The starting design was an 87-residue helical minibinder that lay with its second and third helices against a DUF4440 domain-containing protein from Verrucomicrobiota.

Target sequence: MFGKQLFKDKYNKMTGYTQPTLWCNELNAGNLEPLLECYSNDAILFATFKAEPITTPQGIRDYFTAFLAREEAGVKFDESTTIQHDISENVYSCNGLYEFFYCENEELIRHAARFTFIVEVDHKHLIRHHHSSIIPT

Starting binder: VSFREIVEDALEDNESVLASDIREIIRRIRRALKKHEKDDKDMTDAERRRNKRIRKRAVQFLVNVEDGGDKDRIISAKEILDFLFAQ

Predicted complex (target, then binder):
Amino acid sequence: MFGKQLFKDKYNKMTGYTQPTLWCNELNAGNLEPLLECYSNDAILFATFKAEPITTPQGIRDYFTAFLAREEAGVKFDESTTIQHDISENVYSCNGLYEFFYCENEELIRHAARFTFIVEVDHKHLIRHHHSSIIPT
Amino acid sequence: VSFREIVEDALEDNESVLASDIREIIRRIRRALKKHEKDDKDMTDAERRRNKRIRKRAVQFLVNVEDGGDKDRIISAKEILDFLFAQ
Repeated sequence: MFGKQLFKDKYNKMTGYTQPTLWCNELNAGNLEPLLECYSNDAILFATFKAEPITTPQGIRDYFTAFLAREEAGVKFDESTTIQHDISENVYSCNGLYEFFYCENEELIRHAARFTFIVEVDHKHLIRHHHSSIIPT
Repeated sequence: VSFREIVEDALEDNESVLASDIREIIRRIRRALKKHEKDDKDMTDAERRRNKRIRKRAVQFLVNVEDGGDKDRIISAKEILDFLFAQ
């Protein structure tokens, strides 16, 4: 109970203007430009569906352009697993499980994954690092 | 014919459905909305974006229902419509 209440209180306190809520809302709305604006210019992305890290703004744009072109693409967070760590006054991480989904040939496809966002408070909570990996089976 | 009417028609006369049937119900809704977009030569870009948004919400609803895990949950047509047409 303590951990569940703590996660909810901390997440709710920050969700109006913080990650990962903003990132989630923009991705699920299909808003490419606002989604890309969540990332700092020097962000590093280990994307769910790409083996090599993406280290440039154009690379991040290309990745999400392709993902959002998939039919009804979205993400669902498992909020019960989401943990924020305050690393310093300016830096926090958000960690947990989520699932990417989209439709292909009229069938729903789902990919469960693990995430870490590292976020800078200064400059409006930009993401400097995002790691996303498929859960091992 | 409004998008709401199209979705209501795709729900047929069902006032409720089982969670175990939700995947087929959402498939039917998506097909109806796609057909409408294809058939309406006068649809504006704003209307096309709204149609796509509703289809995305339909898939989000499906994911939410499946994650709930209760195959015997009864889902009302009102609940579906409220989610798809929220804000």

Helix 3 ran across the target's strand residues Lys76, Phe101, Cys103, Leu108 and Arg110, while helix 2 faced mainly its acidic residues Glu71, Glu72, Glu106 and Glu107. All structures and changes in binding described here were computed, and none was measured. Each trial made one replacement in the parent sequence, meaning the best design up to that point, and was ranked against it.

Trial 1 made Asp13→Asn in a binder loop that had no stable contact with the target. The variant ranked about level with the parent sequence and was not kept. Asn13 made no lasting contact either, which probably explains why removing the charge mattered little. Elsewhere, binder Lys34 lost its salt bridge to target Glu106.

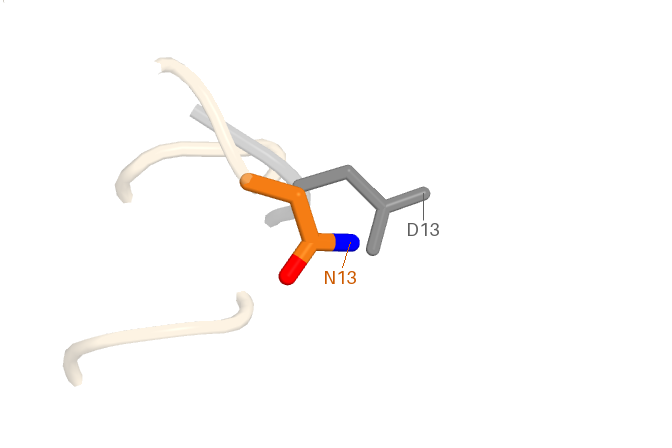
Asp13→Asn, with the old side chain gray and the new one orange; target residues, blue in the close-ups, are too distant to appear here. Only one of the repeated predictions is pictured each time, with dashes for its possible hydrogen bonds; the text follows the consensus of the predictions, so the two can differ.

In trial 2, Glu15→Arg reversed the charge of another loop residue that did not engage the target. The ranking hardly moved, and the parent sequence stayed. Arg15 also found no steady partner, so this position seemed indifferent to the sign of its charge.

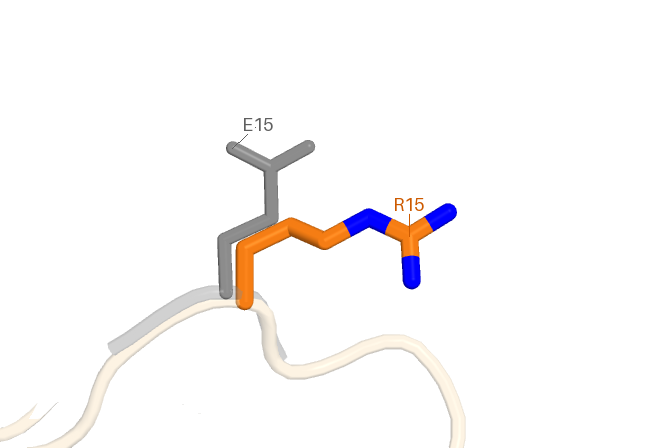
Glu15→Arg, with no target residue near enough to be drawn.

Trial 3 tested Val63→Ala in helix 3, where the valine nestled against target Lys76, Phe101, Leu108 and Arg110. This ranked far lower. Alanine only grazed Lys76, Leu108 and Arg110 and no longer reached Phe101. Removing two methyl groups likely left a gap in the nonpolar packing, and new contacts from binder Lys56 and Val59 did not make up for it.

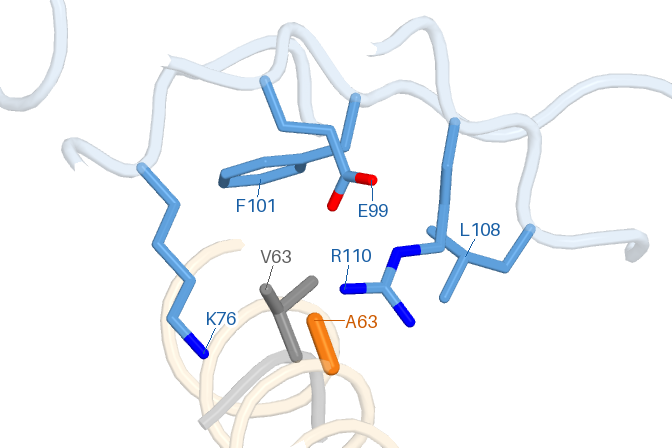
Val63→Ala with target Lys76, Glu99, Phe101, Leu108 and Arg110.

Trial 4, Val59→Gly, removed a side chain one helical turn earlier that rested on target Glu72, Phe101 and Cys103. The design ranked far lower than the parent sequence. Gly59 lost all three contacts and merely brushed target Leu108. Lost packing is the likely cause, although glycine's flexibility may also have destabilized the helix.

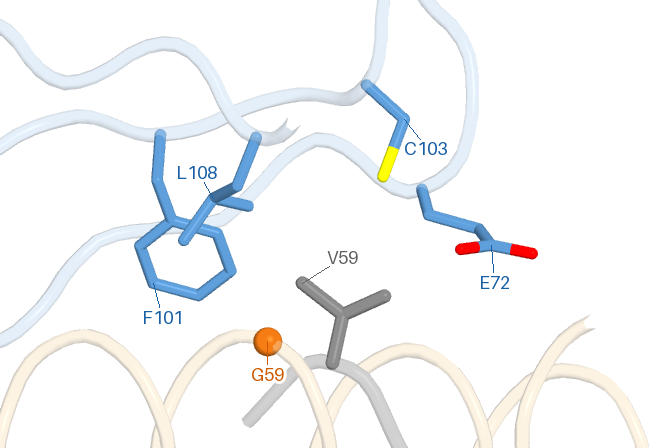
Val59→Gly with target Glu72, Phe101, Cys103 and Leu108.

Trial 5 made Lys34→Ala in helix 2, where the lysine formed salt bridges with target Glu71 and Glu106. It ranked about the same, so lysine stayed. Ala34 had no persistent target contact. Exposed salt bridges often contribute little because water competes for both charges, and that may have applied here.

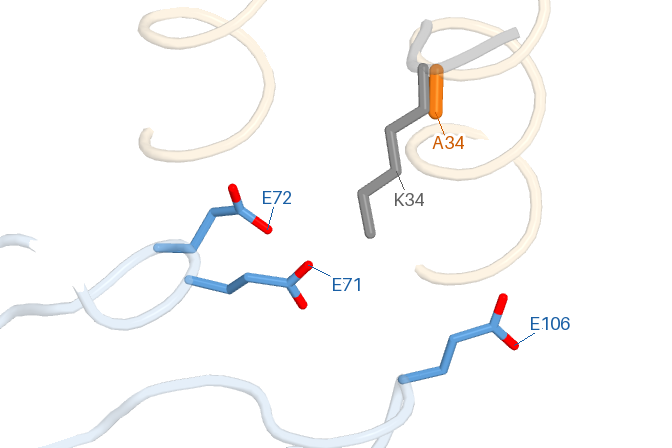
Lys34→Ala with target Glu71, Glu72 and Glu106.

Trial 6 was Arg30→Glu, also in helix 2. The arginine paired with target Glu71, Glu72 and Glu106 and leaned on Cys103. The replacement ranked lower. Glu30 kept none of these contacts and put a negative charge near target Glu72, while binder Lys34 lost its bridge to Glu106. An acid was presumably a poor match for these acidic loops.

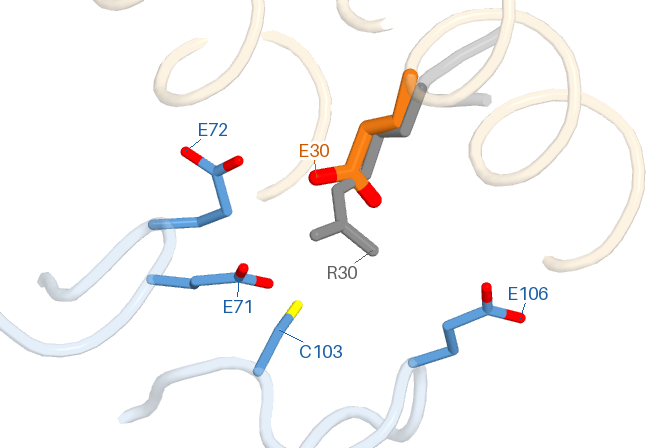
Arg30→Glu with target Glu71, Glu72, Cys103 and Glu106.

Trial 7, Arg30→Met, exchanged the same triply bridged arginine for a long, neutral side chain. This one ranked far lower than the parent sequence. Met30 touched only target Glu72, and binder Lys56 and Arg55 stopped packing against that residue. Since a neutral replacement also fared badly, the loss of arginine's interactions explains the two trials better than repulsion alone. The contacts do not clearly show why methionine cost more than glutamate.

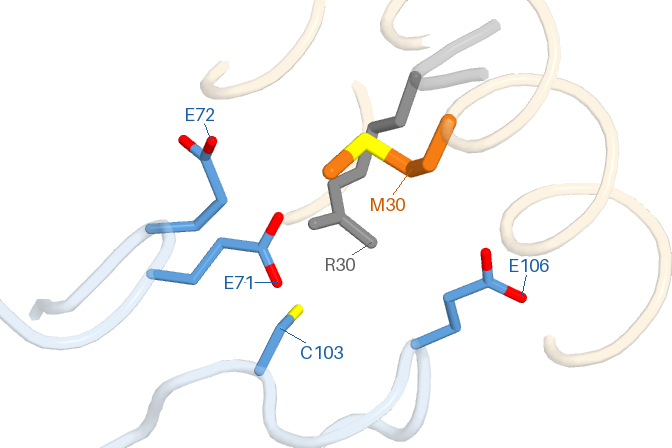
Arg30→Met with target Glu71, Glu72, Cys103 and Glu106.

Trial 8 returned to the valine lying against target Lys76, Phe101, Leu108 and Arg110, with Val63→Trp. Its rank was essentially unchanged, and valine was retained. Trp63 kept contact with the last three of those residues. Other contacts shifted: binder Lys56 gained target Asn28, for example, while binder Val59 lost Cys103. Taken with the alanine result, this suggests that position 63 needed enough nonpolar bulk but gained nothing from more.

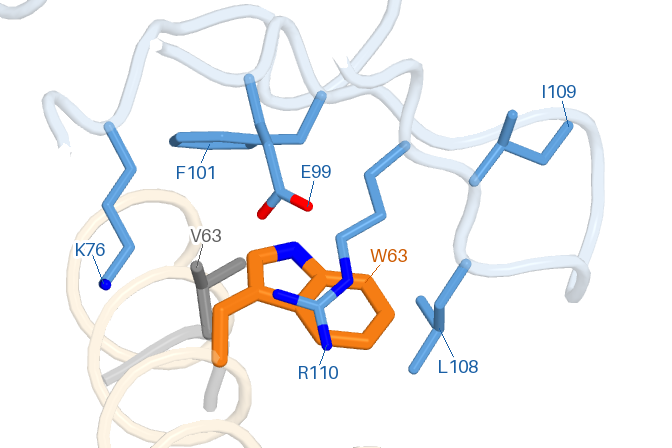
Val63→Trp with target Lys76, Glu99, Phe101, Leu108, Ile109 and Arg110.

In trial 9, Arg27→Lys changed a helix 2 residue that formed a salt bridge with target Glu107. The variant ranked higher and became the parent sequence. Lys27 made the same bridge, and the only other difference was the loss of the link between binder Lys34 and target Glu106. Lysine's smaller charged group may have suited the site, but the contacts do not explain the gain.

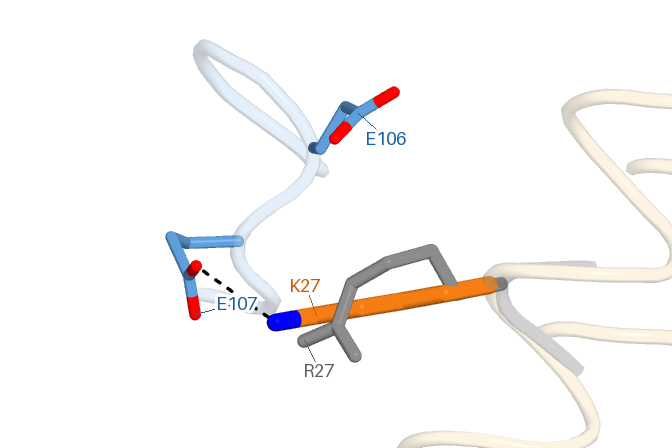
Arg27→Lys with target Glu106 and Glu107.

Trial 10 introduced Leu62→Phe in helix 3, where the leucine sat against target Leu108. It ranked lower than the new parent sequence. Phe62 reached both Leu108 and Arg110, and a few contacts appeared elsewhere. However, binder Val59 lost target Cys103, binder Val63 lost Leu108, and binder Gln60 lost its hydrogen bond to the target's Asn28 backbone. The rigid ring may have made room for itself at its neighbors' expense.

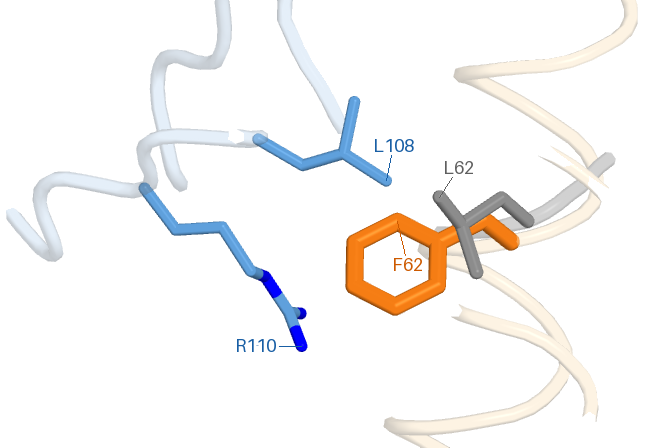
Leu62→Phe with target Leu108 and Arg110.

Trial 11, Arg55→Ala, shortened a helix 3 residue that both lay against target Glu72 and formed a salt bridge with it. The two designs ranked about equally, and arginine stayed. Ala55 still touched Glu72 without the charge pairing. That bridge may have been dispensable because binder Arg30 engaged the same glutamate.

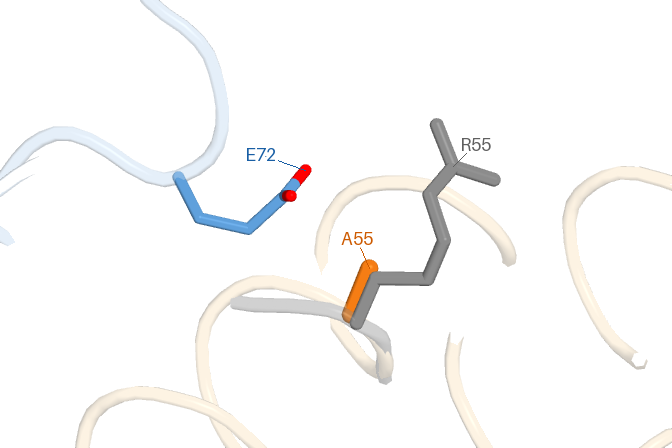
Arg55→Ala with target Glu72.

Trial 12 made Lys56→Arg next door, where the lysine contacted target Glu72 and hydrogen-bonded to the backbone of Ala73. This ranked higher and was carried forward along with Lys27. Arg56 preserved both interactions, and added packing against target Gly30 and a hydrogen bond to the backbone of Leu68. Arginine's broad guanidinium group can donate hydrogen bonds in several directions, which probably let it hold two backbone sites at once.

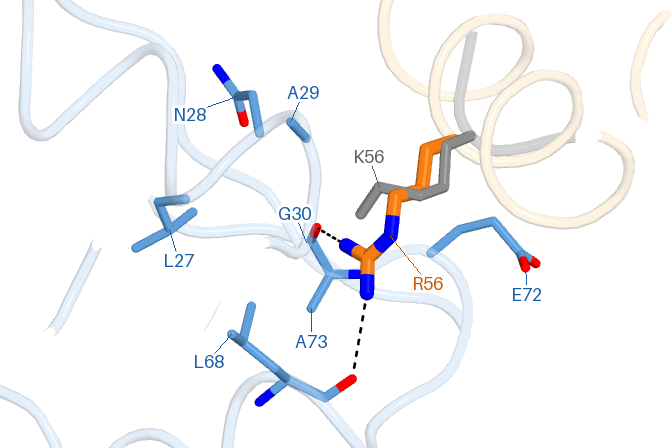
Lys56→Arg with target Leu27, Asn28, Ala29, Gly30, Leu68, Glu72 and Ala73.

In trial 13, Val59→Lys replaced the valine seated on target Glu72, Phe101 and Cys103. The result ranked far lower than the parent sequence. The binder could not be placed reliably on the target, so no new contacts can be described. A long, charged side chain probably could not fit this largely nonpolar spot, even with a glutamate nearby. Both this and the glycine result pointed to a need for compact hydrophobic packing.

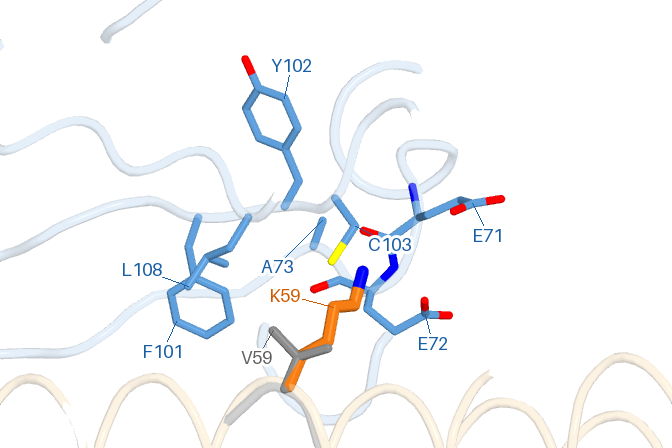
Val59→Lys laid onto the parent sequence's pose, with target Glu71, Glu72, Ala73, Phe101, Tyr102, Cys103 and Leu108.

Trial 14 tested Asn64→Asp at a helix 3 position touching target Lys76. There was no real change in rank, and the replacement was dropped. Asp64 did form a salt bridge with Lys76, but the cost of stripping water from the two charges may have canceled the benefit.

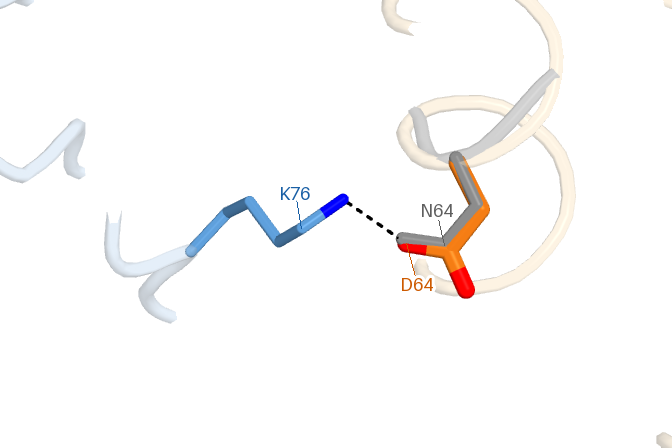
Asn64→Asp with target Lys76.

Trial 15 was Arg49→Lys, earlier in helix 3, where the arginine had no consistent target partner. It ranked on a par with the parent sequence, which was kept. Lys49 made only glancing contact with target Asn31, so the position was probably too peripheral for such a mild exchange to matter.

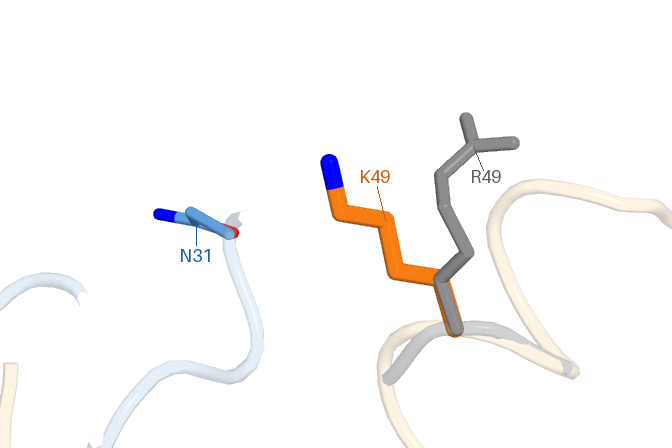
Arg49→Lys with target Asn31.

In trial 16, Glu66→Gln neutralized a helix 3 residue that formed a salt bridge with target Arg110. The variant ranked neither clearly higher nor lower, and glutamate remained. Gln66 hydrogen-bonded to the same arginine, apparently an adequate substitute for the charge pair.

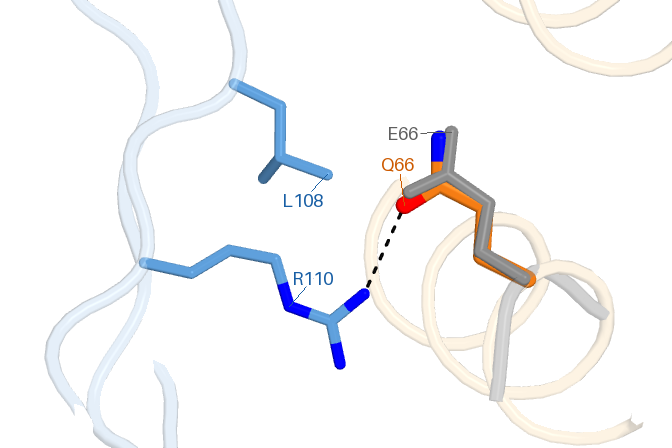
Glu66→Gln with target Leu108 and Arg110.

Trial 17 made Arg23→Met in helix 2, where the arginine rested against target Leu108. The ranking held about steady, leaving the parent sequence in place. Met23 only skimmed Leu108, which suggests that this contact contributed little, perhaps because helix 3 also covered that leucine.

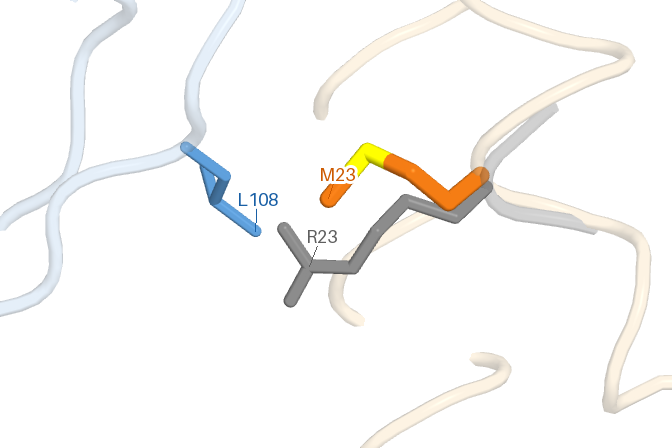
Arg23→Met with target Leu108.

Trial 18, Asp67→Asn, altered a helix 3 residue that bridged to target Lys76 and Arg110 but also sat near the like-charged Glu99. It ranked much the same and was not adopted. Asn67 traded both bridges for a hydrogen bond to Arg110, and binder Arg23 now lay close to that positive residue. Relief of the repulsion from Glu99 may have offset the lost attraction.

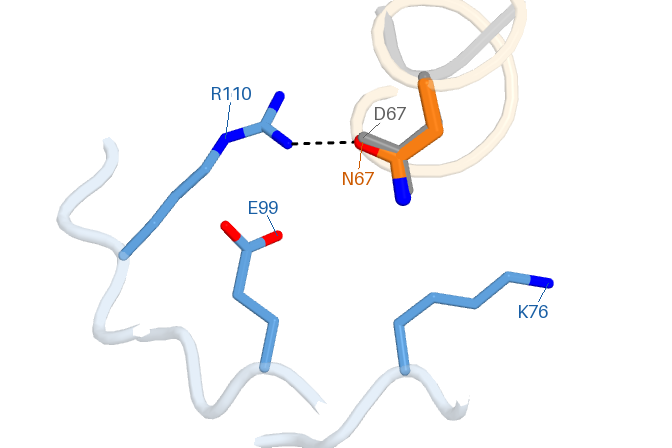
Asp67→Asn with target Lys76, Glu99 and Arg110.

Trial 19 tried Asp67→Val on the same aspartate amid target Lys76, Glu99 and Arg110. Again the rank was similar, and aspartate stayed. Val67 made only light contact with Lys76 and Arg110, and binder Arg23 again approached the latter. With even the hydrogen bond gone, the polar contacts at this mixed-charge site seemed to offer little net benefit.

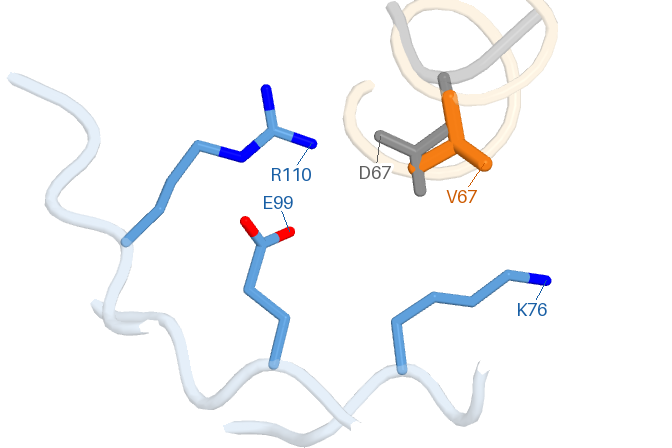
Asp67→Val with target Lys76, Glu99 and Arg110.

The best design overall carried Arg27→Lys + Lys56→Arg. It ranked far higher than the starting design, and its interface was predicted with confidence. In that model, binder Arg31 supplied the salt bridge to target Glu106, and binder Lys27 no longer showed a steady bridge to Glu107, so the reason for its benefit remained open.

Final binder: VSFREIVEDALEDNESVLASDIREIIKRIRRALKKHEKDDKDMTDAERRRNKRIRRRAVQFLVNVEDGGDKDRIISAKEILDFLFAQ

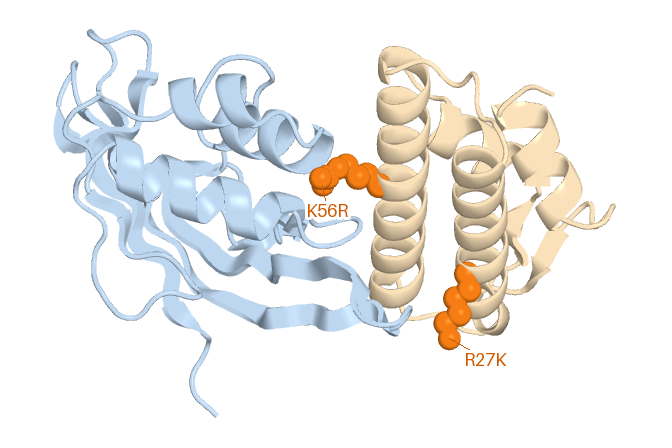
The whole final complex, with the target pale blue, the binder pale orange and the side chains from Arg27→Lys + Lys56→Arg as orange spheres.

Against this target, the predictions favored a binder helix that laid nonpolar side chains over target Phe101, Cys103 and Leu108. Binder position 59 did best with a compact valine, position 63 accepted valine or tryptophan, and position 62 preferred leucine to phenylalanine. Beside that patch, they favored two binder arginines: Arg30 pairing with target Glu71 and Glu72, and Arg56 bonding to the target backbone at Leu68 and Ala73. Lysine was preferred to arginine at binder position 27.

The changes to avoid, by the same predictions, were removing or charging the side chain at 59, shrinking 63 to alanine, putting phenylalanine at 62 and giving up the positive charge at 30. Binder positions 13, 15, 23, 34, 49, 55, 64, 66 and 67 each tolerated the single replacements tried, even when a salt bridge was made or broken. Predicted binding appeared to depend much more on the nonpolar patch and its flanking arginines than on those outer charge pairs.